# Designing a nanobody against a bacterial DUF4325 domain-containing protein

Target sequence: MHIRFSTLGKHLSTRRDGAVMREKIARGIEEKQWIELDFDGVEVISNSFADECFAKLMFDYDLPTVKSSTTFKNASPFIKAVIANSFKERLHTMHMA

Starting nanobody, numbered sequentially along the chain: QVQLVESGGGLVQAGGSLRLSCAASGFTLGDTTEHWYRQAPGKEREWVAAIFSSWDSTHYADSVKGRFTISRDNAKNTVYLQMNSLKPEDTAVYYCNVARPSSSGRLEDYWGQGTQVTVSA

In silico complex, binder last:
Amino acid sequence: MHIRFSTLGKHLSTRRDGAVMREKIARGIEEKQWIELDFDGVEVISNSFADECFAKLMFDYDLPTVKSSTTFKNASPFIKAVIANSFKERLHTMHMA
Amino acid sequence: QVQLVESGGGLVQAGGSLRLSCAASGFTLGDTTEHWYRQAPGKEREWVAAIFSSWDSTHYADSVKGRFTISRDNAKNTVYLQMNSLKPEDTAVYYCNVARPSSSGRLEDYWGQGTQVTVSA
């Protein structure tokens, strides 16, 4: 499974688009697909998109499961950092209730 | 053909150290994910550690955190598990696992044959 985030444009910014892409990732995990997360042509990812698309996967999957099913393609250190921080922030919130 | 061969197991006294190796052949350790599992006699196989290279991250089971370190040497196409401060409860057969895509894009798990680690009191 190859997910091209640039189909949403250069800026990944809305929760609506994040939720649509999260559902694709979740389907790939359920089907035991290797999921290539391709950010070629993407310049910016917002905290809201990262939380909605990636961090909310933890409602159904543990973080090692998400990481074992997915690989980054063409992701800048900035994009990876925003995504990683979204998991950290959501884990902190989940533990603080 | 894909092969994983573990080595480096043995008998060691509690508090000692061992380094396990998992040599991969038939594919390159690249965008794959690599895991160590262990199975003690009469118990189910349990997860120990993982390295997720594209995520720049490693993860450990709570029982080994701070004592074990997973690493990868791309030049040798090999994954390591450095085990320090070993305890008798670490006694198990240790297995290397790699998840990689098949031609259909489904994930396939490949397992090594295992290497025995025995920690005496």

All structures and outcomes here are computed rather than measured in experiments.

## S57D

What happens when Ser57 in the nanobody's CDR2 becomes aspartate? The swap is predicted to improve binding. Serine makes a hydrogen bond to Lys67 on a target helix, whereas aspartate forms a salt bridge, probably a better match for that positive charge. This candidate becomes the running best.

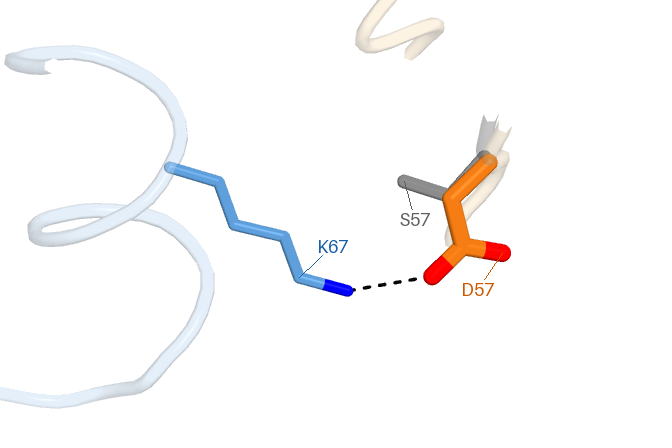
S57D beside target Lys67, with the old side chain gray, the new one orange and target residues blue. Each close-up shows one of several predicted models, with close polar atoms joined by dashes; only those that persist from model to model count as bonds in the text.

## R100E and L107A

How does CDR3 respond to glutamate at 100 and alanine at 107? The modelled interface deteriorates sharply, with no reliable pose. Binder Arg100 has no lasting contact to lose, while Leu107 rests on target Trp34 and shares a backbone hydrogen bond with target Lys32. Either swap could be responsible.

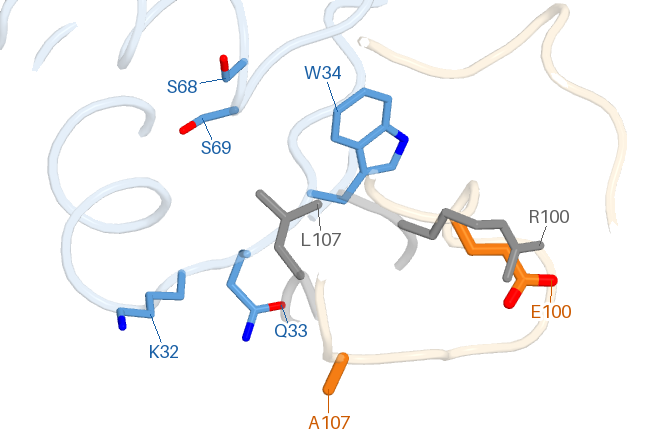
R100E and L107A, laid onto the earlier pose, near target Lys32 and Trp34.

## T33N and R100E

What if R100E is paired with asparagine at 33 in CDR1? This candidate is expected to be a weaker binder. Where threonine leans on target Ser68, asparagine hydrogen-bonds to the backbone of Lys67 and Ser68. Neither arginine nor glutamate at 100 engages the target steadily, so the contacts do not explain the loss.

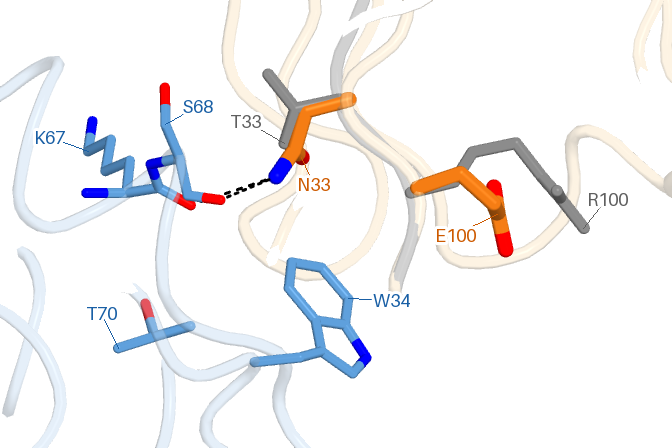
T33N and R100E with target Trp34, Lys67 and Ser68.

## D31G and F52V

What comes of smaller residues at 31 in CDR1 and 52 in CDR2? The predicted effect is strongly negative, and the pose becomes uncertain. Glycine cannot keep Asp31's salt bridge to target Lys73, and valine probably cannot span target Pro64, Lys67 and Ser68 as the phenylalanine ring does.

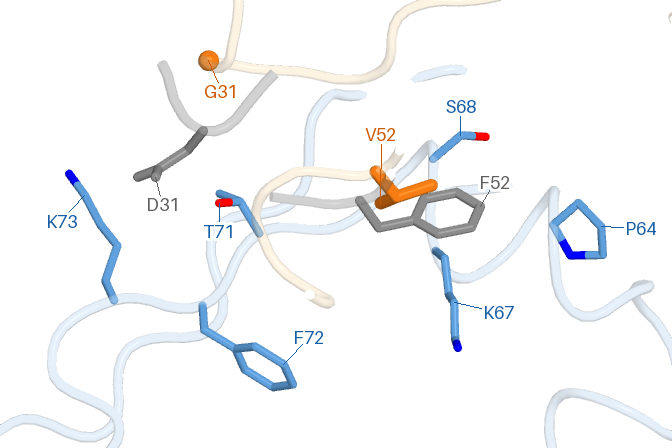
D31G and F52V near target Pro64, Lys67, Ser68 and Lys73.

## R106P and L107I

How do proline and isoleucine fare side by side in CDR3? They are predicted to impair binding severely, leaving no convincing pose. In the running best, Arg106 hydrogen-bonds to the backbone of target Glu31. Proline cannot donate that bond, and both newcomers may constrain a stretch that pairs with the target's backbone.

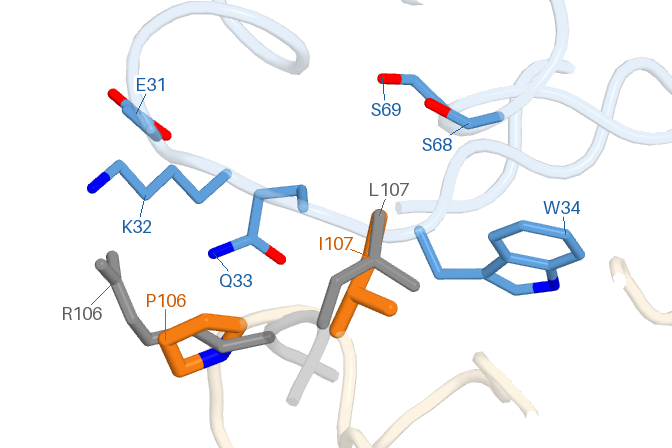
R106P and L107I near target Glu31, Lys32 and Trp34.

## T33N

What does asparagine at 33 do alone? Predicted binding is essentially unchanged, and the running best stays. Packing against target Ser68 again gives way to hydrogen bonds with the backbone of Lys67 and Ser68, while binder His59 gains contact with target Leu63 and Lys67. This points to R100E as the liability in their earlier pairing.

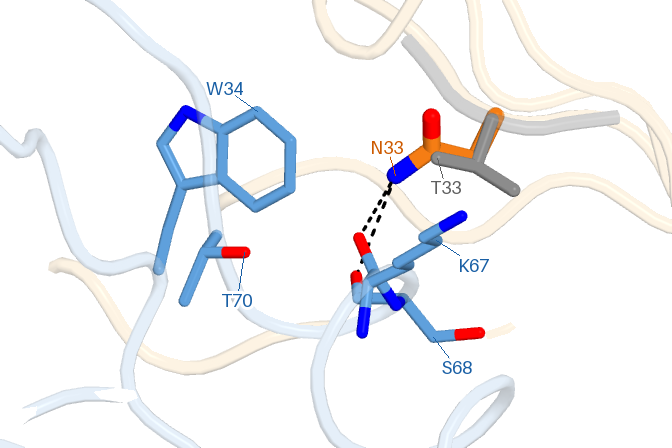
T33N beside target Lys67, Ser68 and Thr70.

## R106L

And leucine alone at 106? The candidate is expected to be a much weaker binder and has no dependable pose. Leucine's side chain cannot hydrogen-bond to the backbone of target Glu31, which suggests that arginine's long polar reach helps anchor CDR3.

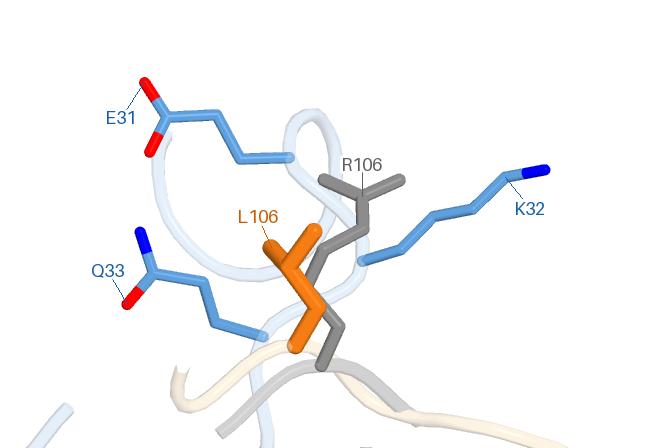
R106L near target Glu31, Lys32 and Gln33.

## A99V and P101K

What do valine at 99 and lysine at 101 bring to CDR3? The modelled interface improves, and both swaps join the running best. Valine grazes target Trp34 and Ser68, where alanine had no steady contact. Lysine lies against Trp34 as proline did, but adds a salt bridge to target Glu36. That bridge is a plausible contributor, though neither swap is tested alone.

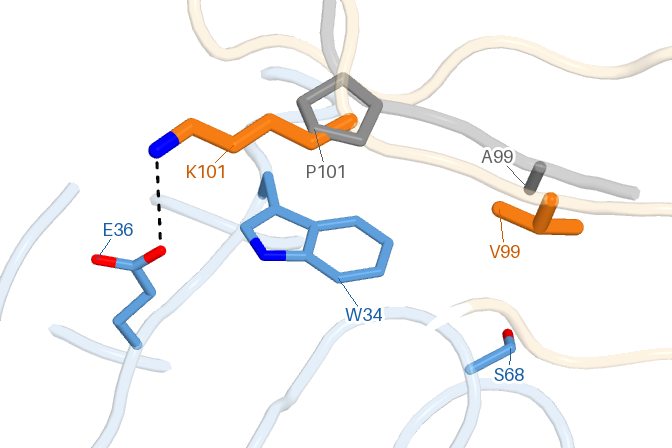
A99V and P101K with target Trp34, Glu36 and Ser68.

## D57Y and R106Y

Where does placing tyrosine at both 57 and 106 lead? It is predicted to diminish binding greatly. Binder Tyr57 merely rests against target Lys67, giving up the salt bridge. Tyr106 touches target Gln33 but loses the bond to Glu31's backbone. Ring packing seems a poor replacement for these polar links.

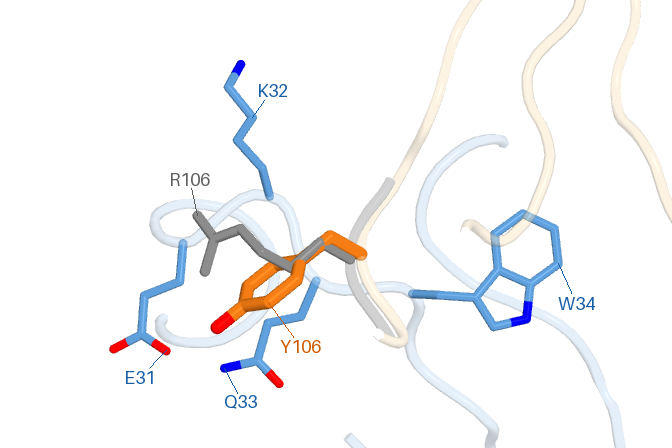
R106Y near target Glu31 and Gln33.

## H59W and L107W

How about tryptophan at 59 in CDR2 and 107 in CDR3? The predicted effect is heavily negative. Binder Trp59 keeps contact with target Leu63 and reaches Leu91, but lacks histidine's hydrogen bond to Lys67. Trp107 retains the backbone bond to target Lys32, yet loses the contacts leucine now makes with Gln33 and Ser69.

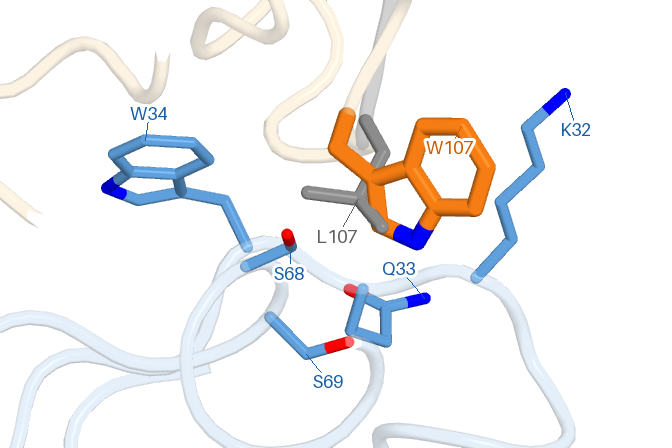
L107W beside target Lys32, Gln33, Trp34 and Ser69.

## S54D and L107I

What follows from aspartate at 54 in CDR2 with isoleucine at 107? The modelled interface deteriorates badly, and no pose can be trusted. Binder Ser54 sits against target Thr71 and hydrogen-bonds to Phe72's backbone, while its own backbone bonds to Lys80. A larger, charged group may not fit there, although isoleucine could also be at fault.

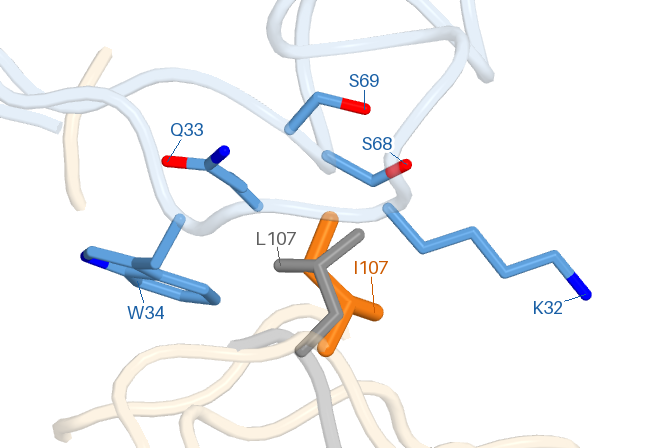
L107I near target Lys32, Trp34 and Ser69.

## F52T and D56S

What if CDR2 carries small hydroxyl side chains at 52 and 56? A far weaker binder is expected, with no settled pose. Threonine offers little of phenylalanine's surface to target Pro64, Lys67 and Ser68, and serine cannot reproduce Asp56's salt bridge to target Lys80.

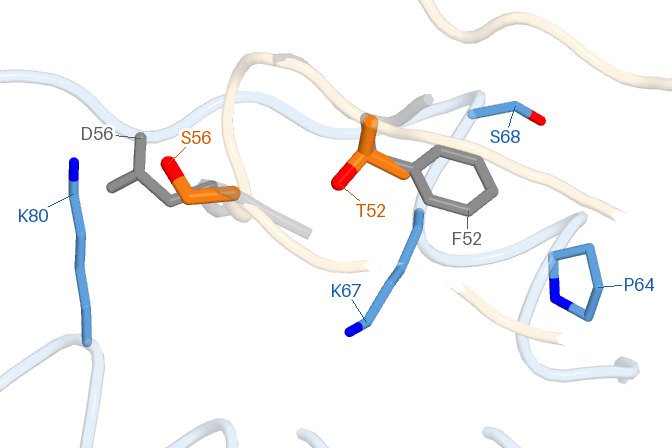
F52T and D56S near target Pro64, Lys67, Ser68 and Lys80.

## F52I and R100G

How does isoleucine at 52 fare alongside glycine at 100? The pair is predicted to impair binding greatly, and the nanobody cannot be placed reliably. Isoleucine is hydrophobic but lacks the ring's flat face. Binder Arg100 only brushes target Trp34, so any cost of glycine may come from loosening CDR3.

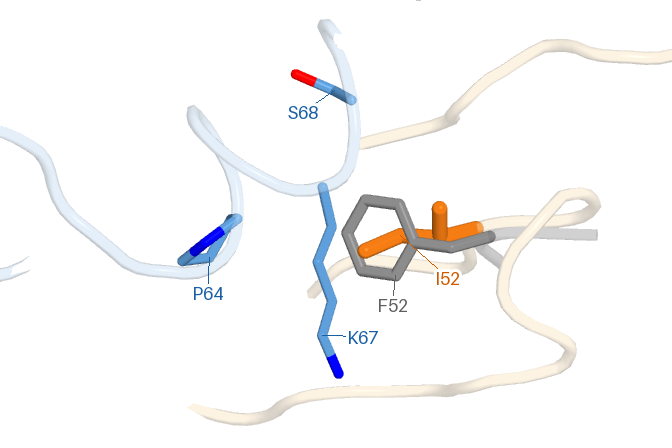
F52I near target Pro64, Lys67 and Ser68.

## D57L

What does leucine alone do at 57? Its predicted effect is sharply negative. The salt bridge to target Lys67 dwindles to a glancing touch, and binder Trp55 loses its hydrogen bond to target Thr70's backbone. With the serine and tyrosine results, this suggests that Lys67 is best met by a negative charge.

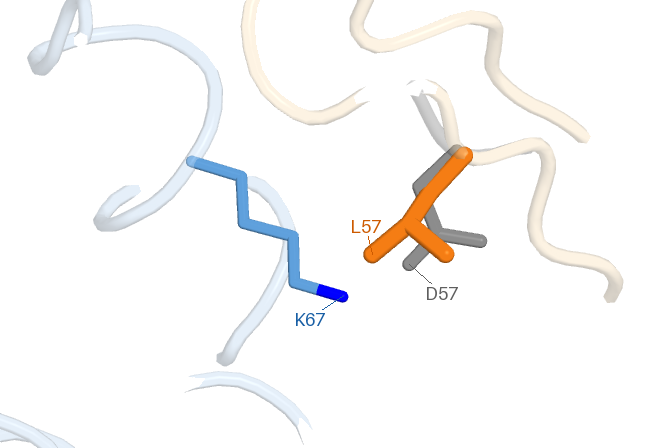
D57L beside target Lys67.

## D31P and F52I

What happens when F52I comes with proline at 31? The modelled interface deteriorates markedly. Proline gives up aspartate's contacts with target Thr71 and Lys73, while isoleucine reaches Pro64 and Lys67 but misses Ser68. CDR2 also appears to shift: binder Ser54 changes hydrogen-bond partners, and Asp56 loses its bridge to target Lys80.

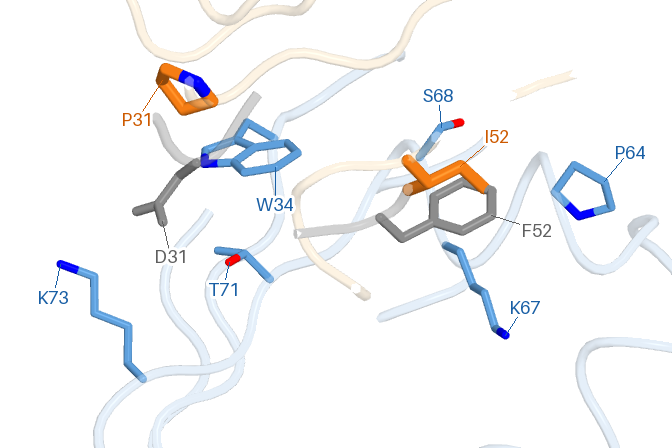
D31P and F52I with target Pro64, Lys67, Ser68 and Lys73.

## S54T and L107F

And threonine at 54 with phenylalanine at 107? These swaps are predicted to diminish binding drastically, leaving the pose unresolved. Threonine keeps the hydroxyl, but its methyl may crowd the target strand at Thr71 and Phe72. Phenylalanine may likewise be too bulky beside target Trp34.

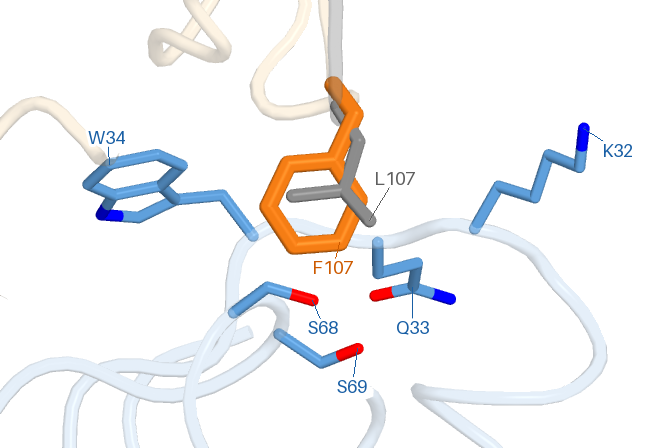
L107F near target Lys32, Trp34 and Ser69.

## T33N and L107A

What do asparagine at 33 and alanine at 107 do together? The candidate is expected to be a stronger binder and becomes the running best. Asn33 keeps threonine's packing on target Ser68 and adds hydrogen bonds to the backbone of Lys67, Ser68 and Thr70. Ala107 gives up leucine's packing on target Lys32 and Gln33, but preserves the Lys32 backbone bond and touches Trp34 and Ser69. Binder His35 gains a hydrogen bond to Ser68, although Trp55 loses contact with target Ile83 and Thr70's backbone.

The smaller residue may let the nanobody settle closer. Still, T33N was neutral on an earlier design and L107A fared poorly with R100E, so the gain may depend on the combination and its surroundings.

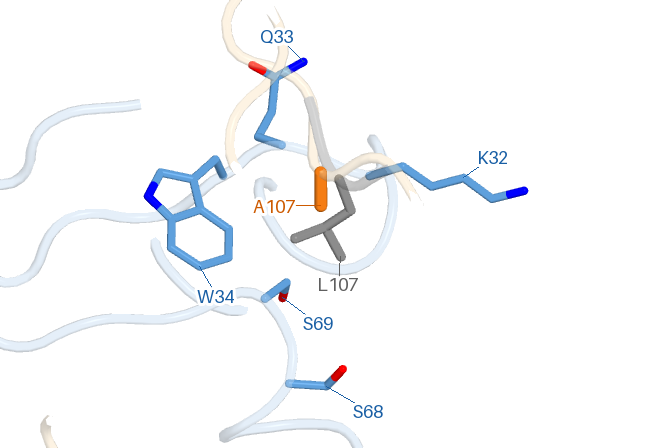
L107A beside target Lys32, Trp34 and Ser69.

## N33H and K101Y

How do histidine at 33 and tyrosine at 101 compare? The predicted effect is severely negative, with no credible pose. Histidine's ring may not reproduce asparagine's bonds to the target backbone, and tyrosine cannot form lysine's salt bridge to target Glu36.

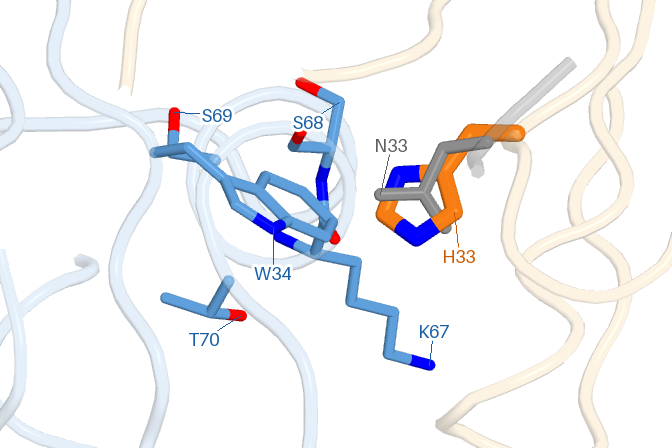
N33H near target Lys67, Ser68 and Thr70.

## The overall best design

The best candidate carries T33N, S57D, A99V, P101K and L107A. It is predicted to bind far better than the starting nanobody, and its interface is modelled with confidence.

Final sequence: QVQLVESGGGLVQAGGSLRLSCAASGFTLGDTNEHWYRQAPGKEREWVAAIFSSWDDTHYADSVKGRFTISRDNAKNTVYLQMNSLKPEDTAVYYCNVVRKSSSGRAEDYWGQGTQVTVSA

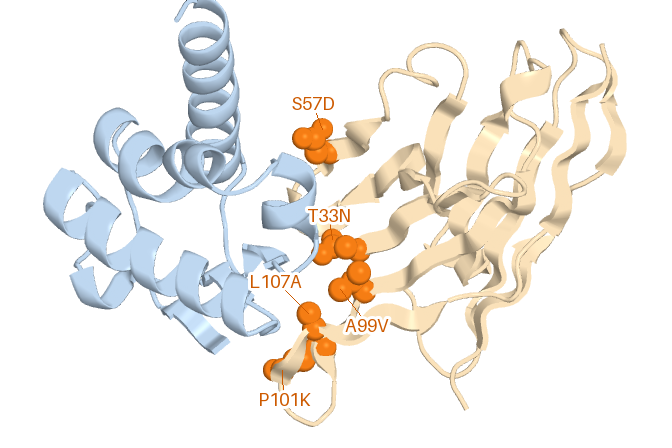
The final complex, with the target pale blue, the nanobody pale orange and the side chains changed from the start as orange spheres.

## What this target wants from a binder

The predictions favor complementary charges: binder Asp57 for target Lys67, Asp56 for Lys80, Asp31 for Lys73 and Lys101 for Glu36. Of these, only position 57 is tested alone.

They also favor an aromatic center. Binder Phe52 covers target Pro64, Lys67 and Ser68, while Trp55, never swapped, lies against Leu37, Lys67, Phe72 and Phe87. Compact polar side chains, the binder's Asn33, Ser54 and His59, supply hydrogen bonds around them.

In CDR3, the models favor Arg106 reaching the backbone of target Glu31, and backbone pairing from binder positions 105 and 107 to target Trp34 and Lys32. Val99 and Ala107 offer small hydrophobic surfaces to Trp34.

The predictions argue against hydrophobic replacements at 57 or 106 and against glutamate at 100. More tentatively, since these swaps come only in pairs, they discourage removing the ring at 52, enlarging 54, or placing aromatic or β-branched residues at 107.